# Side-chain swaps in a minibinder against an ESX-1 secretion-associated protein

The target is an ESX-1 secretion-associated protein from Actinomycetes, and the sequence used here may be a single domain of it.

Target sequence: MGTVNVRPESVHEAAQGVDNAGQDWGESTATLTADMGAVGDPYGGDELGTALKEMYEIIGPTALDYFTQTGFCLVETSAAMNQAATAYTTIERDNTEQMRRVQAIMDSLGDV

Its site is a largely helical surface of aliphatic and aromatic side chains, interspersed with polar ones. A 92-residue minibinder covers it mainly with its first and third helices.

Starting binder sequence: SAEFELLLLFNQVIYLYAALRPTYLIAKGASDKEIEEEFEAIEDARDDVDDLIDEYRERDDVDKEEVEEKAEEWEELKEKAEEQVEKVRDAL

The predicted pose of the binder on its target:
Amino acid sequence: MGTVNVRPESVHEAAQGVDNAGQDWGESTATLTADMGAVGDPYGGDELGTALKEMYEIIGPTALDYFTQTGFCLVETSAAMNQAATAYTTIERDNTEQMRRVQAIMDSLGDV
Amino acid sequence: SAEFELLLLFNQVIYLYAALRPTYLIAKGASDKEIEEEFEAIEDARDDVDDLIDEYRERDDVDKEEVEEKAEEWEELKEKAEEQVEKVRDAL
Repeated sequence: MGTVNVRPESVHEAAQGVDNAGQDWGESTATLTADMGAVGDPYGGDELGTALKEMYEIIGPTALDYFTQTGFCLVETSAAMNQAATAYTTIERDNTEQMRRVQAIMDSLGDV
Repeated sequence: SAEFELLLLFNQVIYLYAALRPTYLIAKGASDKEIEEEFEAIEDARDDVDDLIDEYRERDDVDKEEVEEKAEEWEELKEKAEEQVEKVRDAL
């Protein structure tokens, strides 16, 4: 296998999958955020409630920052995949047209 | 490298999501089995990040200083998160 075959429709399909993953991730992040908020205040200093509150307060901000970055990365990746597929198709079309133009010029000049 | 940074981010996010998920499960009244499976998922996700870093340590085409800087940052995050995971586990 010496030549890479890139099928634009397959890349667009993969990009849709990445976009779907981004949407699912965003929904999961929103659900987690809401559920952590719903844990509430650990009345009486209950050991489990305190541990859950500390988990949210200590780890939560870093996790939400990373989750947010991931959402942006997935959306950007999907867009980049679509742009790459379009550019690949455009480049193939442009190269073919330029080859035709060069051939036409050479034919008209009678190049030896 | 951008590839390493992206893959590392994704794997760290999976770990952090898993680490925070016991809060959700406990709030929803999940079974003891579901909660134990989540702690196993945390360990698996942690190992996946460790494995990714080890893979990149062996590559010839990456900035080794960058890999070690990210590995050190990951160790700090891992230690911090594992401490909180253990506290939740002990409180159950």

Binder helix 1 runs from target L74, past W25, Y66 and F67, to L48 and L52. Binder helix 3 lies along the target stretch from E47 to Y66. All structures and changes in binding described here are computed, not measured. Each design is compared with the baseline, the best design up to that point.

## 1. F10V

Binder F10, in helix 1, rests against target T70 and L74. With valine in its place, the design scores level with the baseline, and the swap is not kept. V10 only grazes target T70, V102 and I105, while binder L6 gains target L74 and binder Y24 gains target V39. These contacts may offset the loss of the ring.

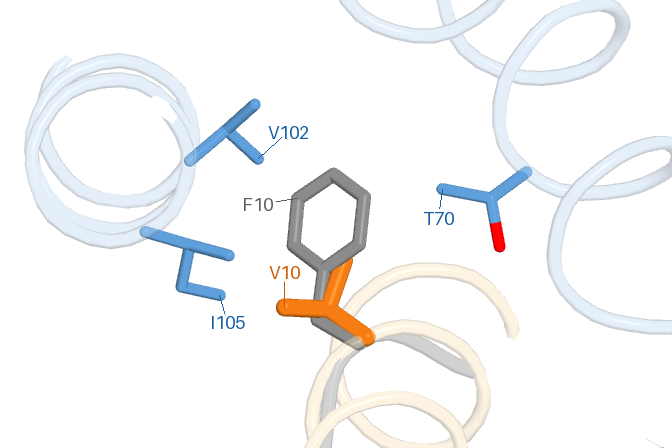
F10V near target T70, V102 and I105, with the old binder laid onto the new pose, the old side chain in gray, the new one in orange and target residues in blue. Each close-up shows one of several predicted models, with close polar atoms joined by dashes; the discussion ignores those that don't recur across predictions.

## 2. K87G

This swap removes the helix 3 lysine that forms a salt bridge with target E54. Predicted affinity is about the same, and the baseline stands. G87 makes only marginal contact with target A51. The bridge appears to contribute little, as is common for charge pairs that compete with water.

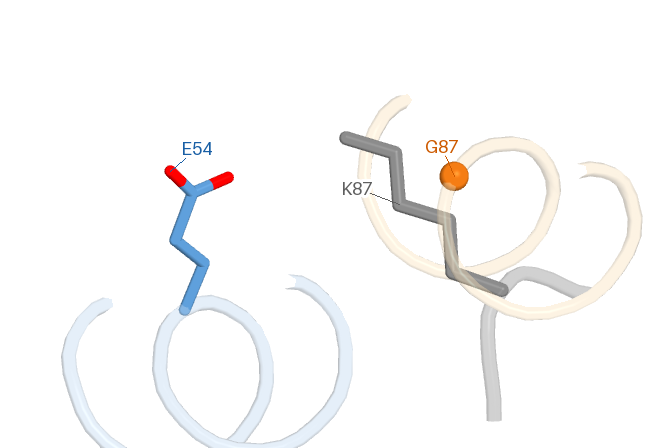
K87G beside target E54.

## 3. L9A and R89E

Binder L9 lies against target Y66 and Q69, whereas binder R89 has no consistent partner. Together the swaps are predicted to be harmless, and neither is retained. A9 just reaches target T70, E89 stays out of steady contact, and binder T23 picks up target M55. The leucine's bulk seems dispensable in this setting.

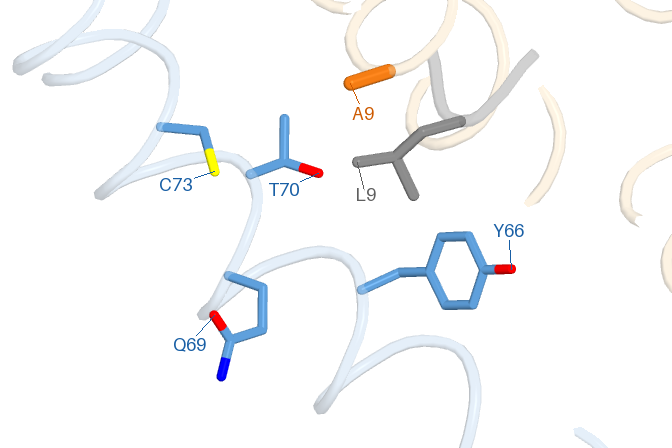
L9A with target Y66, Q69, T70 and C73.

## 4. V13S and T23S

In helix 1, V13 sits among target W25, Y66 and F67, and T23 meets target M36 and L52. With serine at both positions, the modelled interface improves greatly, and this design becomes the baseline.

S13 contacts target W25 and T70, forming hydrogen bonds to T70 and the backbone of Y66. S23 only skims target L52 and M55. Binder Y17 gains target T29, and binder Y24 gains target L32 and a hydrogen bond to D35. A small hydroxyl that satisfies polar groups among the aromatic rings is a plausible cause, although this design cannot separate the two swaps.

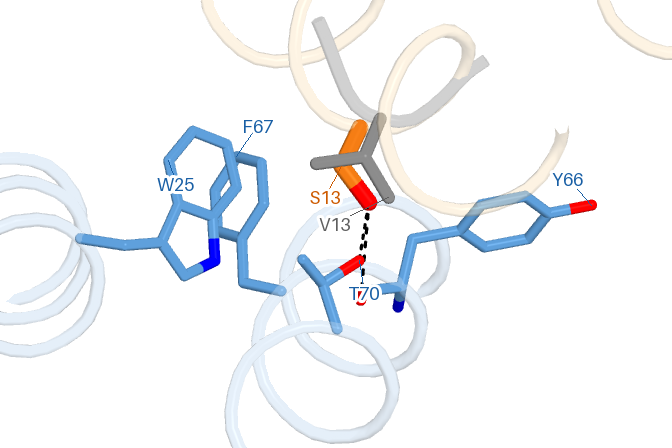
V13S among target W25, Y66, F67 and T70.

## 5. I26T

Binder I26, late in helix 1, contacts target L48 and L52. The threonine variant scores far below the baseline and is dropped. It yields no reliable bound arrangement, so its contacts are unknown. A shorter, more polar side chain probably covers the two leucines poorly.

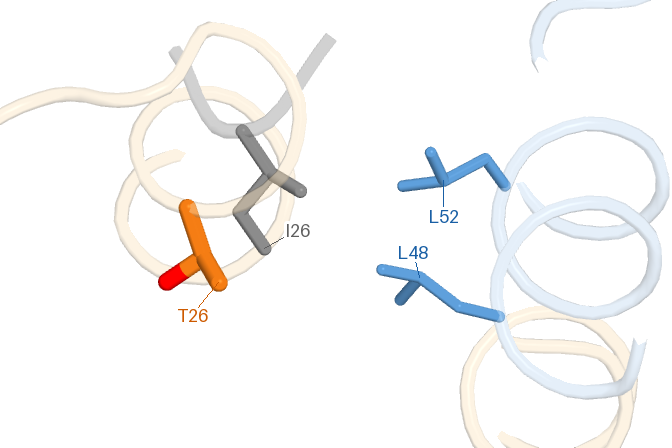
I26T near target L48 and L52, with the variant laid onto the earlier design's pose.

## 6. S13I

Isoleucine replaces binder S13, which touches target W25 and hydrogen-bonds to T70 and the Y66 backbone. Predicted affinity is much lower, so serine stays. I13 leans on target Y66 and F67 without either hydrogen bond. Binder L9 also loses target T70, and binder Y17 loses target S28 and T29, suggesting that the branched side chain disturbs the seating of helix 1.

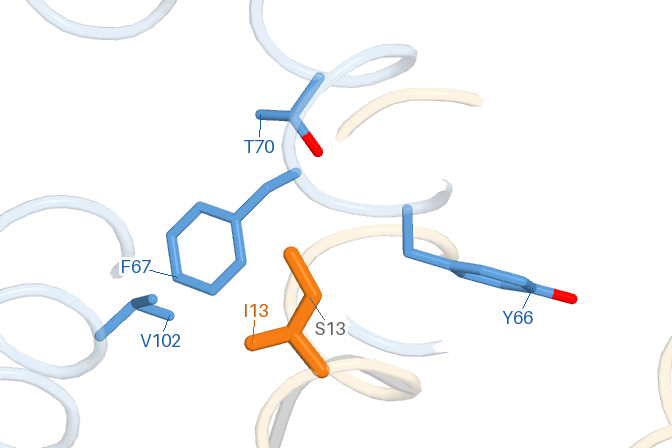
S13I with target Y66, F67, T70 and V102, with the old binder laid onto the new pose.

## 7. S13Y

Here the serine that bonds to target T70 and the Y66 backbone becomes tyrosine. The swap is predicted to destabilize the complex strongly and is discarded. Y13 contacts target W25, T29 and F67 and hydrogen-bonds to T29, but binder Y17 and L20 both lose target F67. The hydroxyl presumably sits too far out to reach serine's partners, while the ring crowds its neighbors.

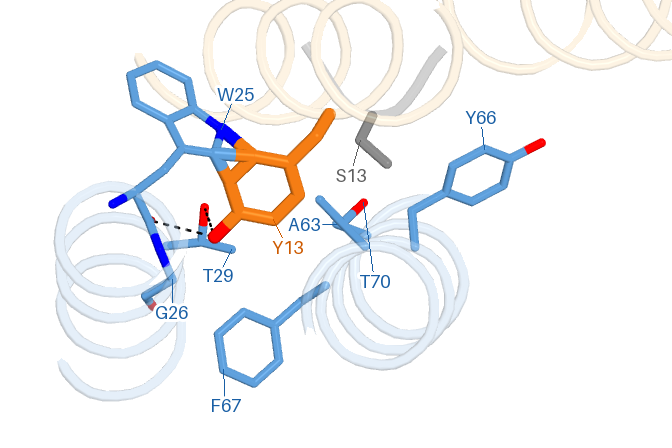
S13Y surrounded by target residues including W25, T29, Y66, F67 and T70.

## 8. F10Y and K87N

In the baseline, binder F10 touches target T70, and binder K87 pairs with target E54. Swapping both leaves predicted affinity essentially unchanged, and neither swap is carried forward. Y10 lies against target L74, while N87 brushes target A51 and E54. Once more, the salt bridge goes without evident cost.

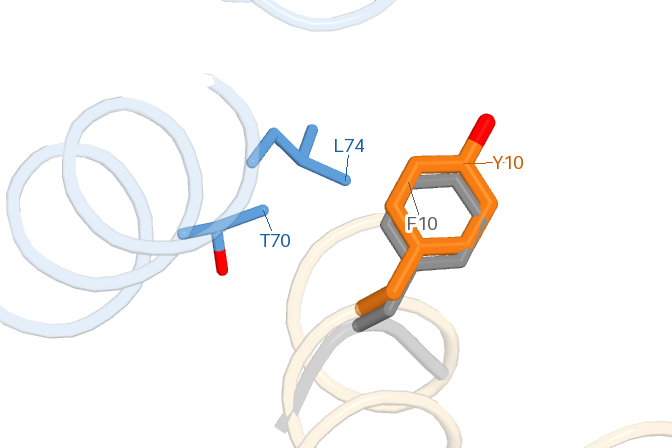
F10Y beside target T70 and L74.

## 9. S13V and Y24M

Both old residues make hydrogen bonds: binder S13 to target Y66 and T70, and binder Y24 to target D35, alongside contacts with L32 and M36. The modelled interface deteriorates, and the baseline is retained.

V13 returns to target W25, Y66 and F67, while M24 contacts target Y56 and makes a backbone hydrogen bond to it. Binder F10 gains target W25 and binder K80 bonds to target T62, but binder L9 and Y17 lose the same contacts as with S13I. That resemblance points to position 13, though Y24M may also contribute.

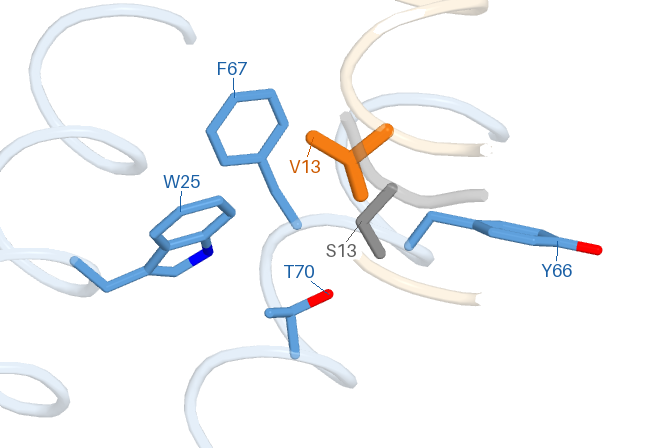
S13V among target W25, Y66, F67 and T70.

## 10. S23I

Binder S23 makes only glancing contact with target L52 and M55. Isoleucine here is predicted to be helpful and enters the baseline. I23 settles against target M55 and Y56, where a larger nonpolar side chain likely fills space that serine leaves open.

Further along the helix, binder L6 gains target L74 and T77, and binder L9 makes a backbone hydrogen bond to target T70. Binder Y24 gives up target L32 and its hydrogen bond to D35, so that bond seems unnecessary.

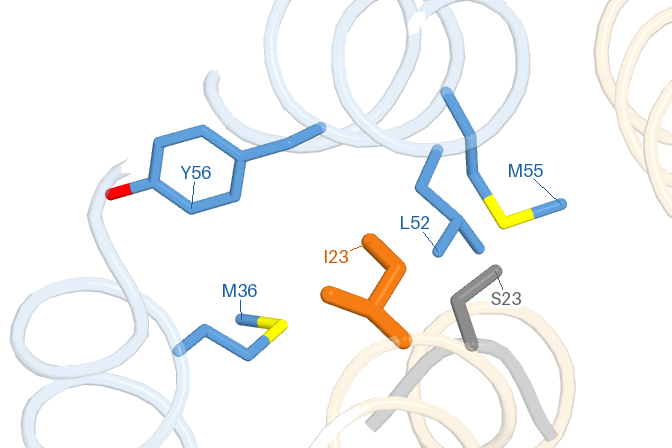
S23I with target M36, L52, M55 and Y56.

## 11. P22L

Binder P22 lies within helix 1 and has no lasting contact with the target. Predicted affinity is higher with leucine, and the swap is carried forward. L22 itself only brushes target M55. Binder L20 trades target I59 for Y56, and binder Y24 gains target L32 and M36. The L9 backbone hydrogen bond disappears, as does the contact between binder A27 and target V39.

Proline lacks the amide hydrogen needed for regular helical bonding. The benefit may therefore come from a better-formed helix more than from leucine's own contact.

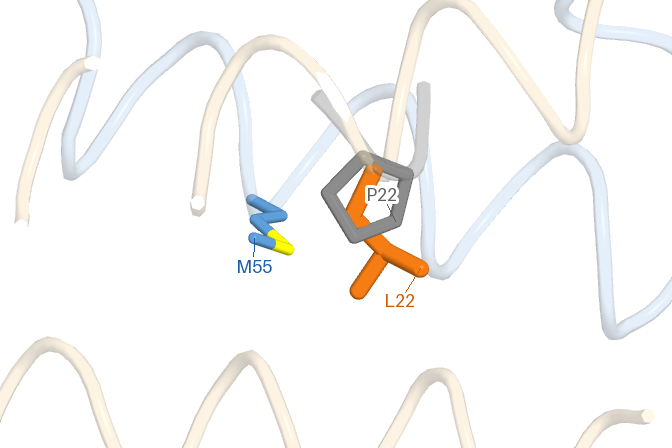
P22L near target M55.

## 12. S13L

Binder S13, still touching target W25 and bonded to T70 and the Y66 backbone, is changed to leucine. The modelled interface deteriorates sharply, and the swap is rejected. L13 contacts target W25, F67 and T70 without hydrogen bonds. Binder A19 and L20 gain target I59, but binder L6 loses target C73 and T77, and binder F10 loses target W25. Because leucine suits helices well, excess bulk and the missing hydroxyl are the likelier causes.

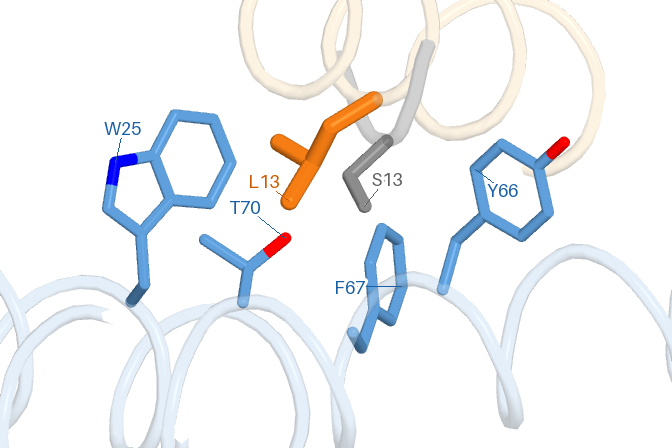
S13L among target W25, Y66, F67 and T70.

## 13. L16A and Q84F

L16 in binder helix 1 sits against target T62, A63 and Y66, and Q84 in helix 3 lies across target E54, M55 and I58. The pair of swaps is predicted to be very harmful and is not kept. A16 retains only target A63, whereas F84 keeps the glutamine's partners. A gap left at position 16 is the simplest explanation, but a penalty from the rigid ring at 84 cannot be excluded.

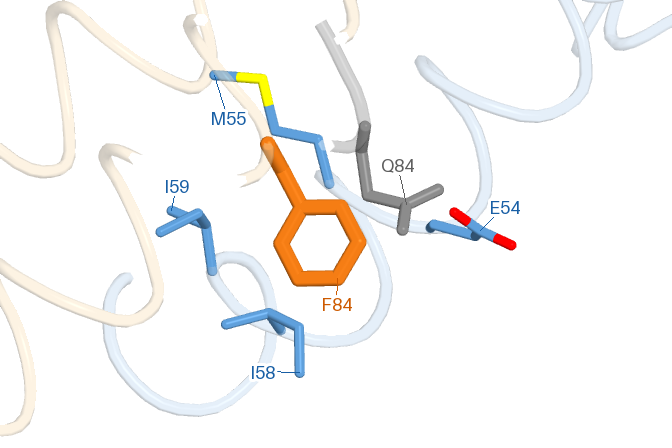
Q84F with target E54, M55, I58 and I59.

## 14. A19I and K28R

Both residues are at the interface margin, with binder A19 grazing target M55 and I59 and binder K28 grazing target V39. The design scores about even with the baseline, which stays in place. I19 meets target M55 more fully, R28 remains marginal, and binder A81 loses target I59. The gain and loss may cancel.

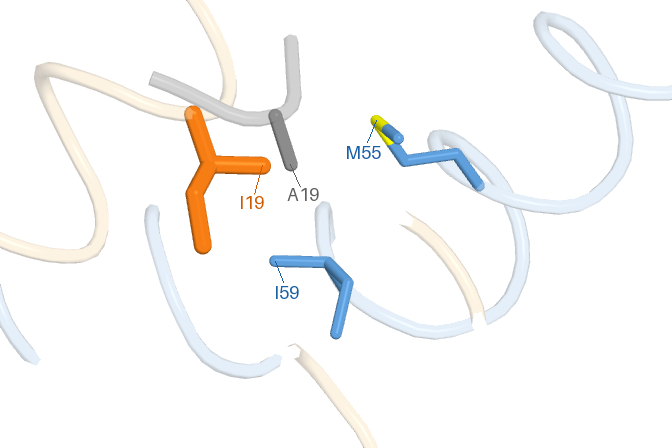
A19I beside target M55 and I59.

## 15. A91F

At the end of helix 3, binder A91 touches target E47 and L48. Phenylalanine is predicted to be harmless but offers no advantage, so alanine remains. F91 keeps both partners and adds target A51, while binder Y24 loses target L32. At this edge of the site, the ring may be too exposed to add much.

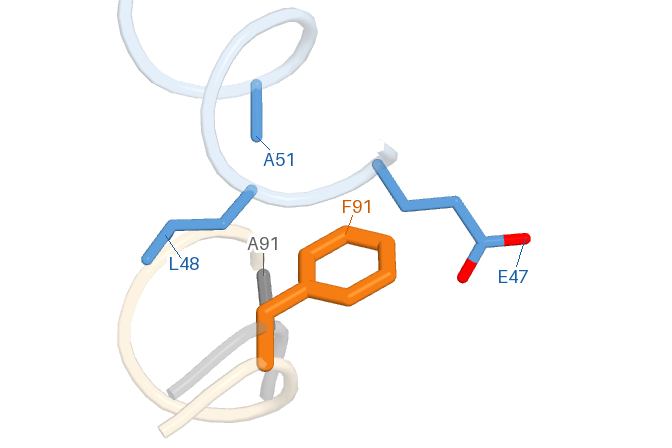
A91F with target E47, L48 and A51.

## 16. I23F

Binder I23 now nestles among target M36, L52, M55 and Y56. Phenylalanine is predicted neither to stabilize nor to destabilize the complex, and is not adopted. F23 keeps target M36, L52 and Y56 and exchanges M55 for Y43. Binder L22 takes up target M55, and binder L20 loses target Y56. This pocket apparently accepts either large hydrophobic shape.

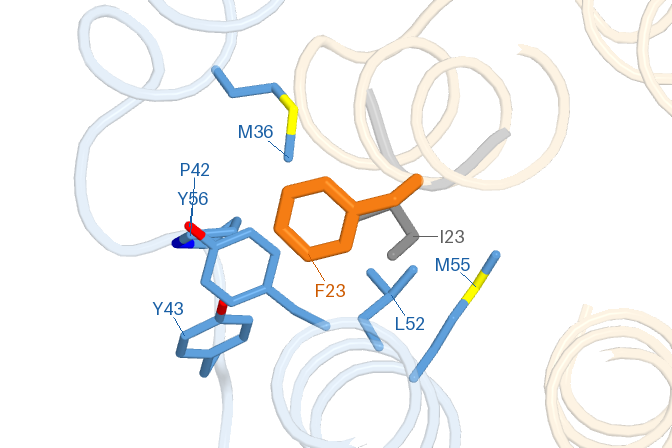
I23F among target M36, P42, Y43, L52, M55 and Y56.

## 17. F10I

Isoleucine replaces binder F10, which in this baseline spans target W25, T70 and L74. Predicted affinity holds steady, and F10 is retained. I10 only skims target T70 and L74, binder L6 loses target C73 and L74, and binder I14 loses target W25. The contacts do not explain the lack of a penalty, though the result matches the other swaps at position 10.

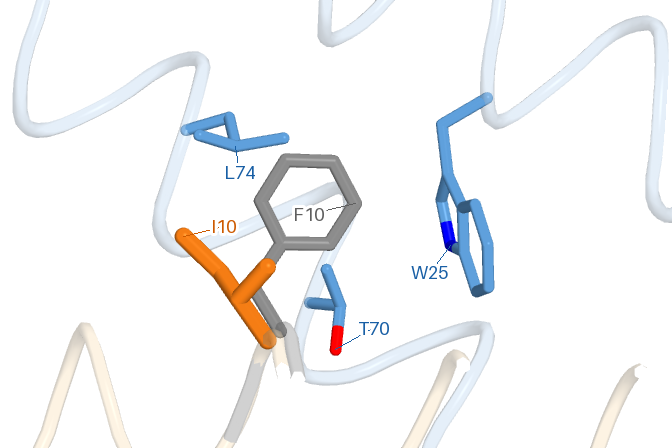
F10I near target W25, T70 and L74.

## 18. Q84M

Binder Q84, lying on target E54, M55 and I58, becomes methionine. The design scores on a par with the baseline and does not replace it. M84 has the same partners, suggesting that a flexible chain of similar length serves equally well with or without an amide.

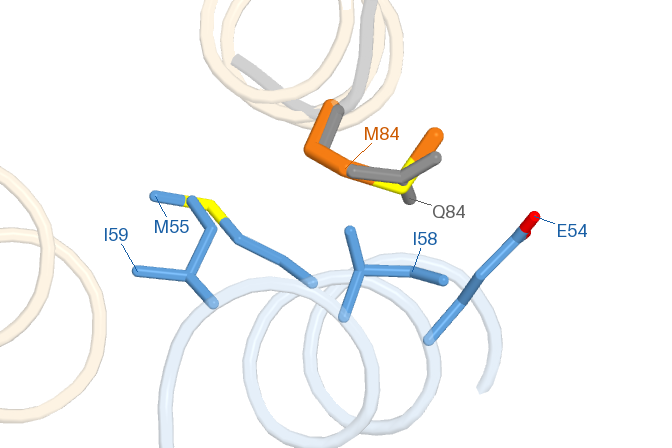
Q84M with target E54, M55, I58 and I59.

## 19. Y24L

Binder Y24 covers target L32, D35, M36 and V39. The swap to leucine is predicted to be neutral, and tyrosine stays. L24 holds target D35 and M36, while binder L20 takes over target L32, which may compensate for the smaller side chain.

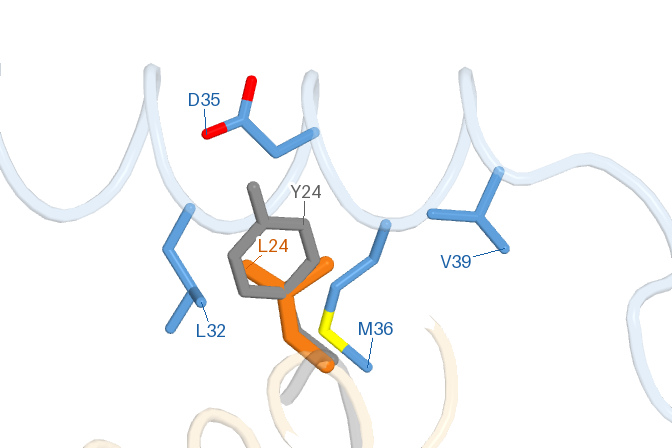
Y24L beside target L32, D35, M36 and V39.

## The best design and what the predictions favor

Design 11 is the best overall. It differs from the start by V13S, P22L and T23I, the last reached by way of serine. It scores far above the starting binder, and its interface is predicted with confidence.

Final binder sequence: SAEFELLLLFNQSIYLYAALRLIYLIAKGASDKEIEEEFEAIEDARDDVDDLIDEYRERDDVDKEEVEEKAEEWEELKEKAEEQVEKVRDAL

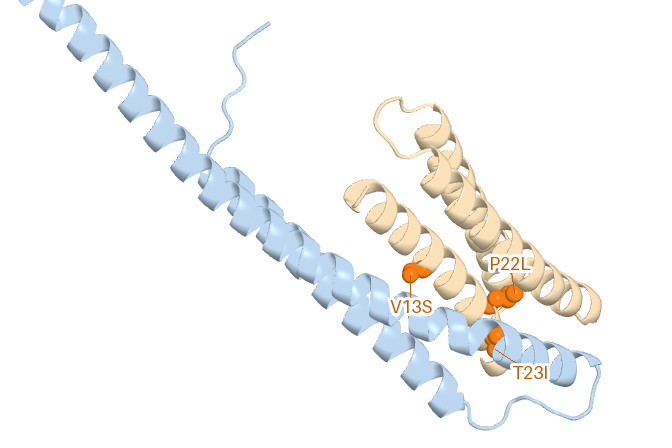
The whole final complex, with the target in pale blue, the binder in pale orange and the side chains that differ from the start as orange spheres.

The predictions favor a mostly hydrophobic binder face with a small polar residue at position 13. Serine there hydrogen-bonds to target T70 and the Y66 backbone. Binder position 23 suits a large nonpolar side chain, isoleucine or phenylalanine, against target M36, L52 and Y56. Position 26 favors isoleucine against target L48 and L52, and position 16 probably needs leucine's bulk, although it is changed only alongside another swap. Binder Y17, L20, V85 and V88 also line the modelled interface, but their contributions are untested.

Binder positions 10, 24 and 91 tolerate other hydrophobic residues, position 84 accepts methionine, and the salt bridge from K87 appears optional. The predictions argue against larger side chains at 13 despite its aromatic surroundings, against threonine at 26 or serine at 23, against combining L16A with Q84F, and against proline at 22 within the main binding helix.